The target is an HK97-gp10 family putative phage morphogenesis protein from Senegalimassilia anaerobia, and the sequence used may be a single domain of it. Its binding site took in an exposed strand edge, the adjoining sheet face and several surrounding helices. All structures and binding outcomes described here were computed, and none was measured.

Target sequence: MTVIVNEDNSDEWGRLFESSLRRALEEVGQVAEGYAKRLCPVDTGRLRNSITHVTGYGAKAVYIGTNVEYARYVEMGTSRHKEQPYLRPAAQNHIGQYRAIIENELRNG

Starting design, an 82-residue minibinder: QSLLEAFLDRIDDTMDRRSRLFFFRGRGGDDDDDEEEDEDDDDVELFAWKFLADEDDDDDEEEIRRAAKALAKAIRKKMRRQ

Predicted structure:
């Protein structure tokens, strides 16, 4: 969100709202990472332990992900194994909570 | 404030419709890491979900590459502890 007071603010105002959004997205990432770890179906913990979040440059995106080579086959399935999603539901099943996190930070931050 | 409310309503839609699954494979980048490069400079294979993208350059290759590097670094740091 940007509050436009005038058009020539080059501008600490934009930086302030960006900081609030960045903090909000970091919290969203932490929460989403937690959900993904809890949903992760593998027993050894290698995949679960590798699940991590970052926020994008400019505070516009959250990424949750992993470097484990078989992660995509778990998420999406193969011809032999049915999908067992963990990243998608972490991102998509809690949108109300993520909106509340962002709303709180932007209103109070 | 109706602008804030409109933005928050947009976020709901963006999270549902603009979230995307990414697979990235590549080297770790341009050597801004120093003597530790040989331990963590191998192939970077990342599988990630991007959400809350703000709009239409949703496949900006440079943003994705930077996010992949940041994820890879964060994962290496986490796994190094245990």
């Amino acid at each position: 969100m940007t509050v436009i007071v005038n058009e020539d603010n080059s501008d600490e105002w934009g930086r302030l709202f960006e900081s609030s959004l960045r903090r909000a997205l970091e919290e969203v990432g932490q929460v989403a990472e937690g959900y993904a770890k809890r949903l992760c179906p593998v027993d050894t913990g290698r995949l679960r332990n590798s699940i991590t979040h970052v926020t994008g440059y400019g505070a516009k995106a959250v990424y949750i992900g992993t470097n484990v080579e078989y992660a995509r086959y778990v998420e999406m399935g193969t011809s032999r194994h049915k999908e067992q999603p963990y990243l998608r539901p972490a991102a998509q099943n809690h949108i109300g909570q993520y909106r509340a996190i962002i709303e709180n930070e932007l209103r109070n931050g | 404030q109706s602008l804030l409310e409109a933005f928050l309503d947009r976020i709901d839609d963006t999270m549902d419709r603009r979230s995307r699954l990414f697979f990235f494979r590549g080297r770790g980048g341009d050597d801004d890491d120093d003597e530790e490069e040989d331990e963590d400079d191998d192939d970077v294979e990342l599988f990630a979900w991007k959400f809350l993208a703000d709009e239409d350059d949703d496949d900006d290759e440079e943003e994705i590459r930077r996010a992949a590097k940041a994820l890879a670094k964060a994962i290496r740091k986490k796994m190094r502890r245990q």

The binder's second strand paired backbone to backbone with target Val62, Ile64 and Thr66. Its first helix lay along the target helix running from Ile95 to Arg107, and its second helix crossed the sheet near target Thr52 and Val54. Every mutation was made in the binder, and each variant was built on and compared with the current lead, the best design up to that point.

Leu52Val, in the second strand, raised predicted affinity. The leucine had only grazed target Leu25, Lys60, Ala61 and Ile102, and the valine kept light contact with Lys60 and Ala61. Next door, binder Ala53 now packed against target Leu25, while contacts along the first helix were reshuffled. The smaller side chain may have let its neighbours settle, since it added no contact of its own. This variant became the current lead.

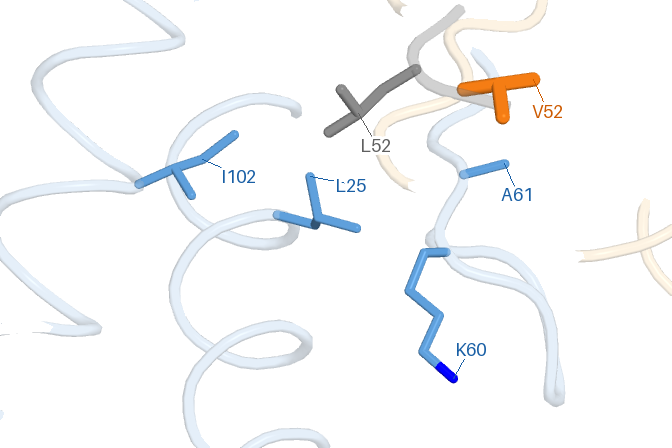
Leu52Val beside target Leu25, Lys60, Ala61 and Ile102, with the old side chain in gray, the new one in orange and target residues in blue. Throughout, dashed lines are the polar contacts of just the one model drawn; the discussion ignores those that don't recur across predictions.

Leu8Tyr, Asp16Ser and Ala53Ser together gave a predicted loss. In the first helix, Tyr8 reached target Leu106 but lacked the backbone hydrogen bond to Arg99, and Ser16 merely brushed Ile95. In the loop, Ser53 kept the backbone pairing with target Lys60 but left Leu25. Binder Ile11 also came away from target Arg99 and Ile102. Poorer nonpolar packing was a plausible cause, though no single mutation could be blamed.

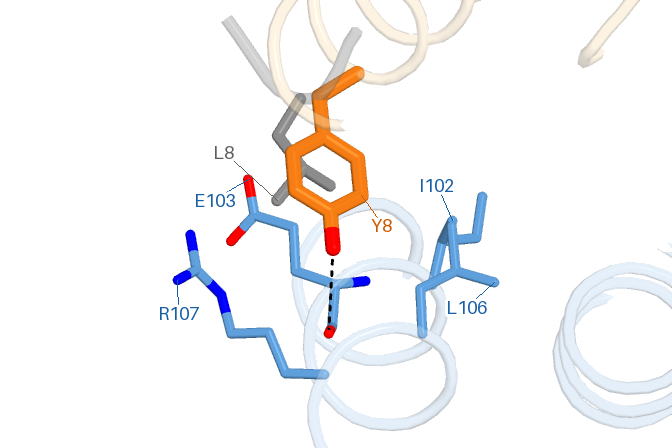
Leu8Tyr with target Ile102, Glu103, Leu106 and Arg107.

Predicted affinity fell with Glu45Asn, Asp57Val and Glu63Phe. Strand position 45 stayed marginal with either side chain. Loop residue Asp57 had rested against target Lys60, whereas valine found no lasting partner. In the second helix, Glu63 had hydrogen-bonded to the backbone of target Tyr57, which a phenylalanine ring cannot do, and the ring only skimmed the surface. Trading polar contacts for nonpolar groups with little to pack against probably hurt.

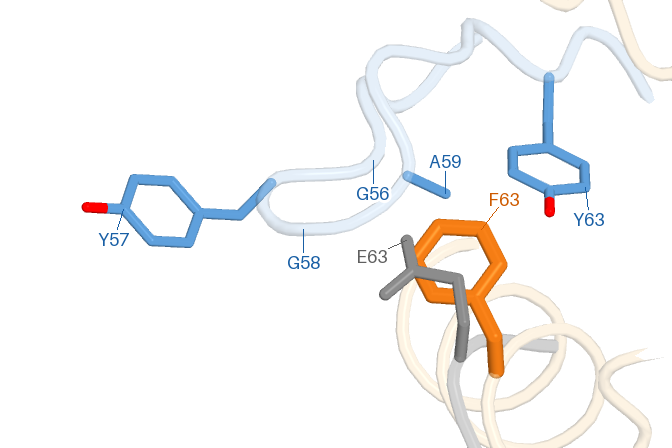
Glu63Phe near target Tyr57, Gly58 and Tyr63.

For Leu8Glu, Asp12Tyr and Phe47Asp, the predicted effect was negative. Glu8 brought a negative charge close to target Glu103, and Tyr12 moved from target Ile95 to Arg99. In the second strand, Phe47 had packed against target Ala71, Arg72, Glu75, Met76 and Leu87; aspartate retained only Arg72 from that group, forming a salt bridge, and kept the backbone bond to Thr66. Charge repulsion or the cost of partly burying a carboxylate may have outweighed the new bridge.

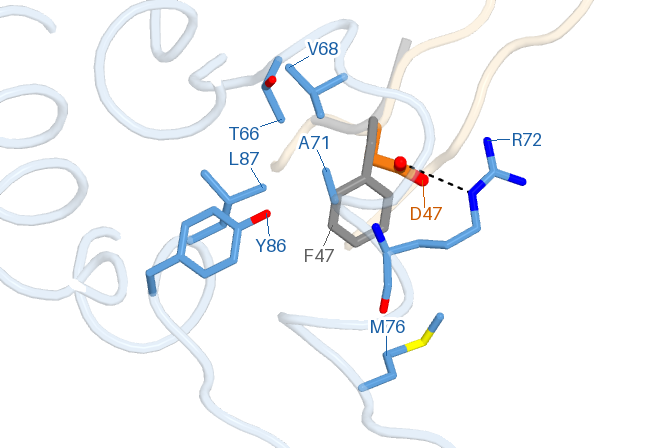
Phe47Asp among target Thr66, Ala71, Arg72, Met76 and Leu87.

Ile11Val, Phe51Gln and Lys78Tyr produced a large predicted loss. Val11 still touched target Ile102 but no longer Arg99. Phe51 had filled a hydrophobic pocket lined by target Ala32, Val62, Ile64, Ala91 and Tyr98, where glutamine contacted only Val62. In the second helix, Lys78 had made a salt bridge with target Glu33 and hydrogen bonds to Thr52 and the Ile51 backbone; tyrosine exchanged these for contact with Asn49. Both the polar amide in a greasy pocket and the dismantled lysine network were likely costs.

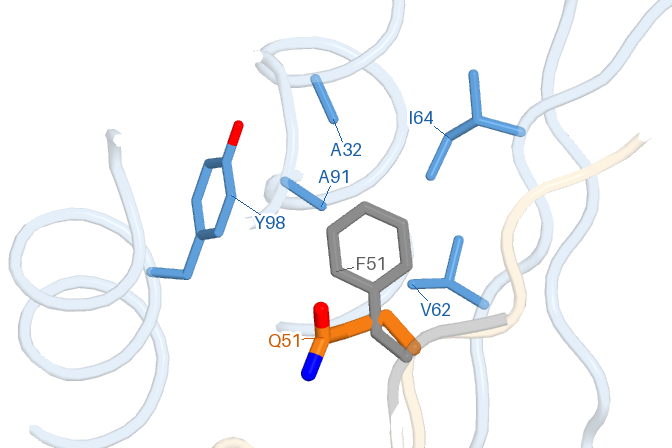
Phe51Gln with target Ala32, Val62, Ile64, Ala91 and Tyr98.

Phe51Leu yielded a predicted gain. Leucine kept the backbone bond to target Val62 and packed against Val62 and Tyr98, reaching less of the pocket than the ring had. Further along, binder Asp54 gained a backbone hydrogen bond with target Lys60. A smaller residue that was still hydrophobic may have let the paired strands close up. This variant took over as the current lead.

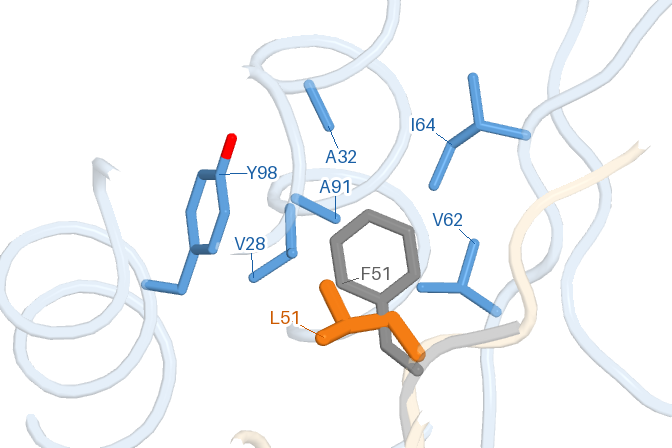
Phe51Leu with target Val28, Ala32, Val62, Ile64, Ala91 and Tyr98.

Asp56Gln left predicted affinity essentially unchanged. Both side chains at this loop position only brushed target Lys60, so the charge seemed to matter little. The mutation was not kept.

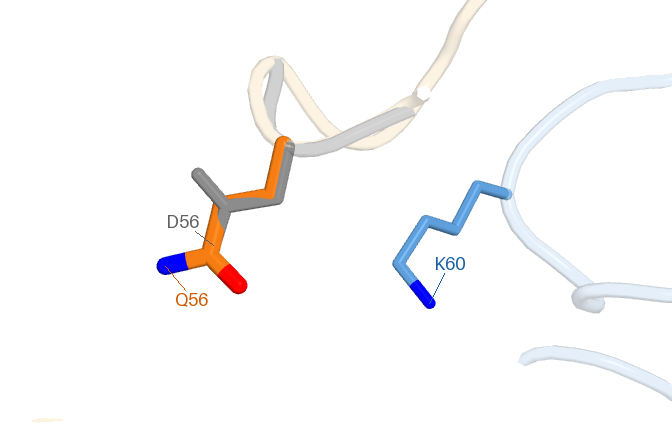
Asp56Gln beside target Lys60.

With Phe47Thr, Ala48Met and Glu63Asp, predicted affinity rose. Thr47 gave up most of the ring's packing but held the backbone bond to target Thr66 and the contact with Arg72. Met48 packed against target Tyr63, which alanine had not reached, while Asp63 lost the hydrogen bond that glutamate had been making to that tyrosine. Binder Leu21 and Phe23, in the first strand, gained packing on target Met76. Threonine's preference for strands and methionine's reach could both have helped, but neither was tested alone. All three mutations passed into the current lead.

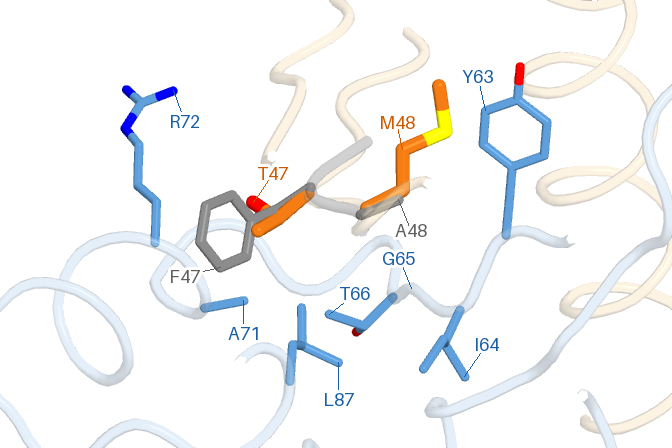
Phe47Thr and Ala48Met with target Tyr63, Thr66, Ala71, Arg72 and Leu87.

The predicted effect of Ala70Arg, in the second helix, was neutral. Alanine had lain just within reach of target Val54, and arginine hydrogen-bonded to the backbone of Thr55. An exposed bond competes with water, which may be why it added little. The current lead kept alanine.

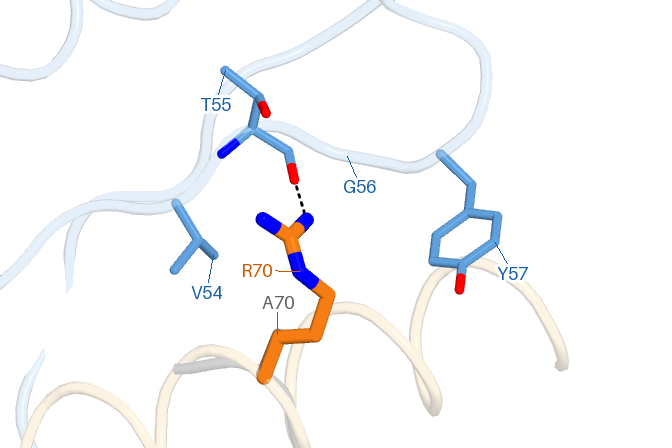
Ala70Arg near target Val54, Thr55 and Tyr57.

Phe7Met, Ile64Leu and Lys78Val lowered predicted affinity. In the first helix, Phe7 had packed against target Phe17, Leu21 and Leu106, and methionine held only Phe17. Leu64, in the second helix, gained packing on target Tyr63. Val78, short and uncharged, lost the salt bridge to target Glu33 and the hydrogen bonds to Ile51 and Thr52. The changes at 7 and 78 seemed the likelier causes.

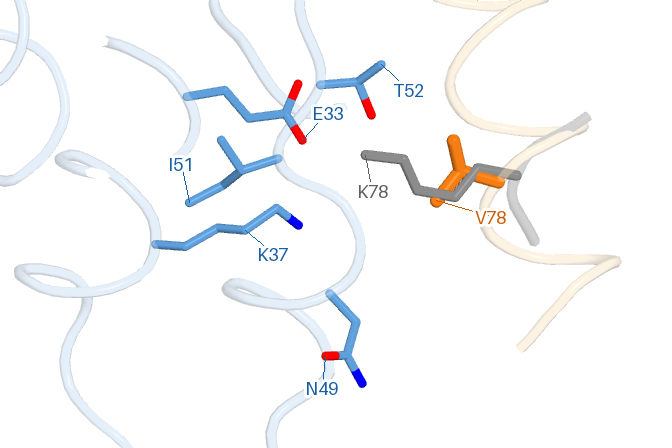
Lys78Val with target Glu33, Lys37, Asn49, Ile51 and Thr52.

A predicted loss followed Met15Phe, Ala70Arg and Ile75Ser. Phe15 added target Ile102 to the methionine's partners, Ile95 and Tyr98, and Arg70 contacted target Val54, Thr55 and Tyr57. In the second helix, Ser75 hydrogen-bonded to the backbone of target Ser50 and Asn67 but lost the isoleucine's packing on Thr52, while binder Leu71 left target His53. As Ala70Arg alone had been neutral, suspicion fell on weaker packing of this helix against the sheet or on crowding at 15.

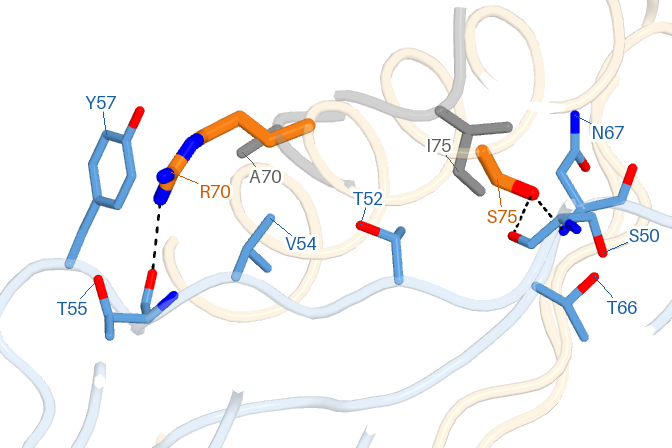
Ile75Ser and Ala70Arg with target Ser50, Thr52, Val54, Thr55, Tyr57 and Asn67.

Lys50Val, Ala70Arg and Ala74Lys had a negative predicted effect. In the second strand, Lys50 had lain across target Ala61 and Tyr63, and valine reached only Tyr63. Arg70 again met target Val54, Thr55 and Tyr57, and nearby Lys74 packed on Thr52 and hydrogen-bonded to the His53 backbone. These added helix contacts did not translate into a better design.

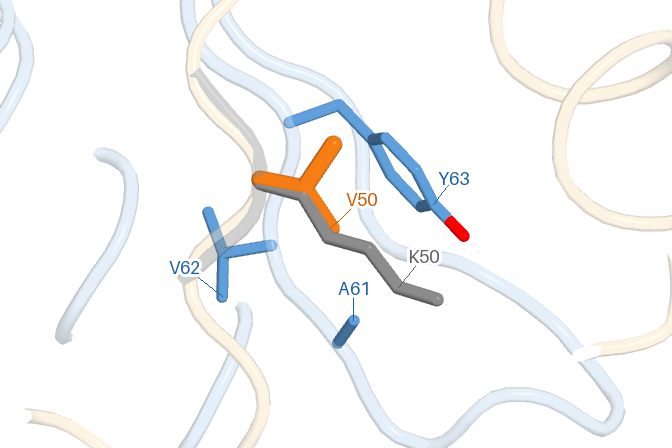
Lys50Val with target Ala61, Val62 and Tyr63.

Predicted affinity fell sharply with Lys50Gln, Val52Thr and Ala70Val. Gln50 hydrogen-bonded to target Tyr63 but lost Ala61, and Val70 packed on target Val54. Thr52 hydrogen-bonded to the backbone of target Lys60, while binder Asp54 swapped its backbone bond with Lys60 for a salt bridge. The end of the strand pairing may have been disturbed, but the contacts did not fully explain so large a drop.

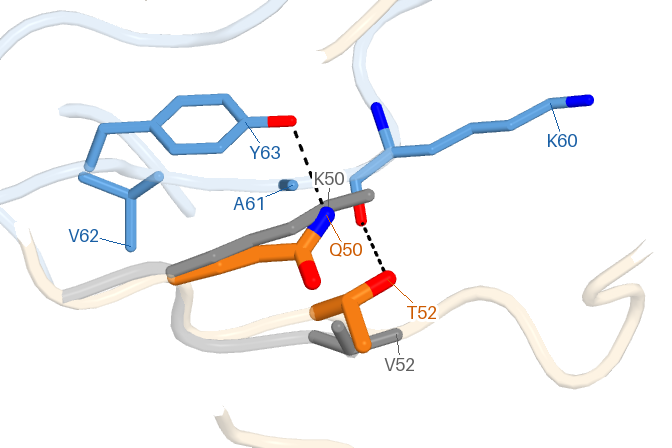
Lys50Gln and Val52Thr with target Lys60, Ala61, Val62 and Tyr63.

Lys50Val by itself gave a predicted loss. Valine again touched target Tyr63 without Ala61; binder Leu51 also lost its packing on target Val62, and binder Asp57 left Lys60. Lysine's long aliphatic stem probably spanned the sheet in a way that neither valine nor glutamine matched. This mutation could have accounted for the earlier loss in combination with Ala70Arg and Ala74Lys.

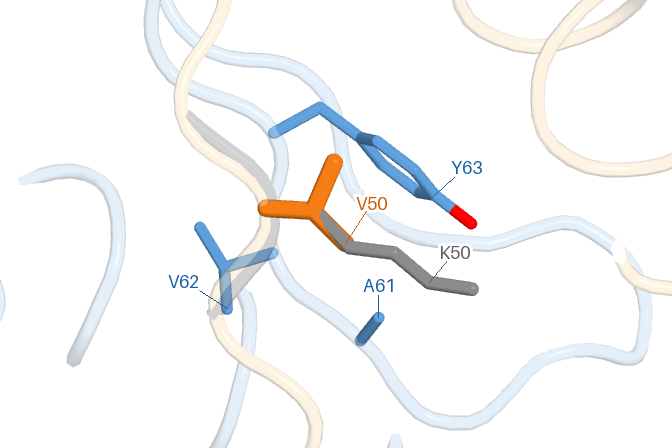
Lys50Val alone, beside target Ala61, Val62 and Tyr63.

Phe23Tyr, in the first strand, made no clear difference to predicted affinity. Tyrosine kept the packing on target Arg72 and added a hydrogen bond to it, but lost Met76. The exchange appeared roughly even, and phenylalanine stayed.

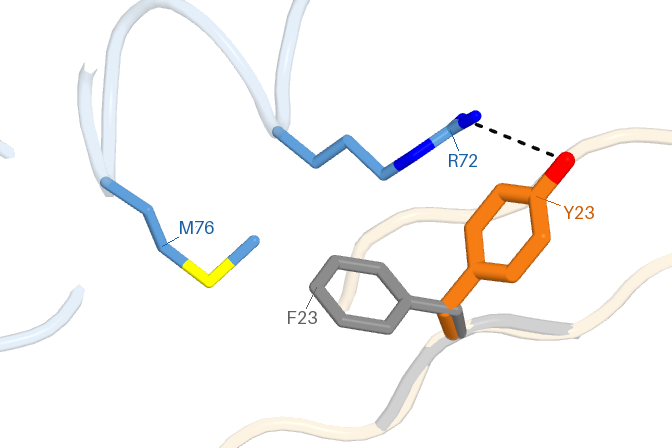
Phe23Tyr with target Arg72 and Met76.

Predicted affinity held about level with Asp12Glu. The longer side chain kept contact with target Ile95 and formed a salt bridge with Arg99, while binder Ile11 lost Arg99 and binder Phe7 lost target Leu21. The first helix seemed to rearrange its contacts without net benefit, and the mutation was not adopted.

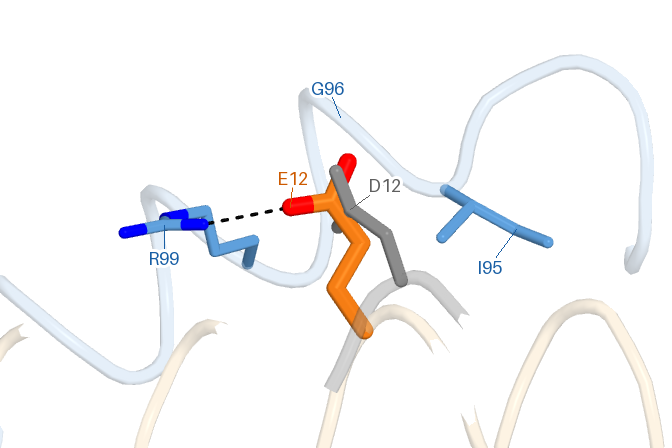
Asp12Glu near target Ile95, Gly96 and Arg99.

The best design overall carried Phe47Thr, Ala48Met, Phe51Leu, Leu52Val and Glu63Asp. Its predicted affinity was far above that of the start, and its interface was modelled with confidence.

Final design: QSLLEAFLDRIDDTMDRRSRLFFFRGRGGDDDDDEEEDEDDDDVELTMWKLVADEDDDDDEEDIRRAAKALAKAIRKKMRRQ

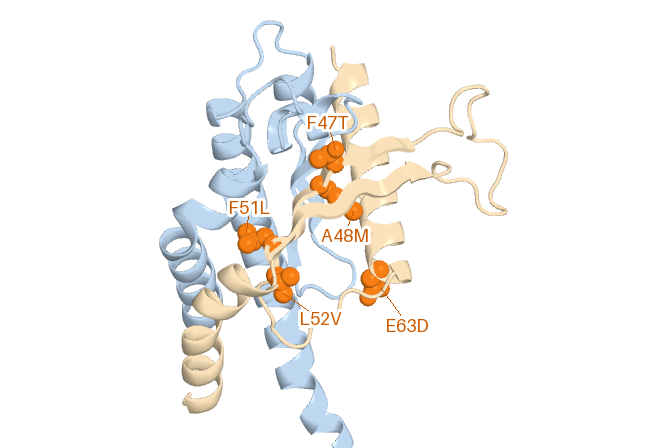
The whole final complex, with the target in pale blue, the binder in pale orange and side chains that differ from the start as orange spheres.

For this target, the predictions favored a binder strand paired with the target's edge from Lys60 to Thr66. Along that strand they preferred a long lysine at 50 over target Ala61 and Tyr63, a mid-sized hydrophobic leucine at 51, and a compact valine at 52. Threonine at 47 and methionine at 48 were favored as part of a group with Asp63. Binder Trp49, against target Arg88, Ala91 and Gln92, was present throughout but never tested.

On the flanks, the favored designs kept hydrophobic residues at binder positions 7, 8, 11 and 15 against the target helix, Leu71 and Ile75 on the sheet, and Lys78 reaching target Glu33, although these were varied only in combinations or not at all. The predictions argued against shortening Lys50 and, less directly, against removing Lys78, placing polar residues at 51, 52 or 75, or setting an acid beside target Glu103. Extra hydrogen bonds or salt bridges from positions 12, 23 and 70 brought no clear predicted gain.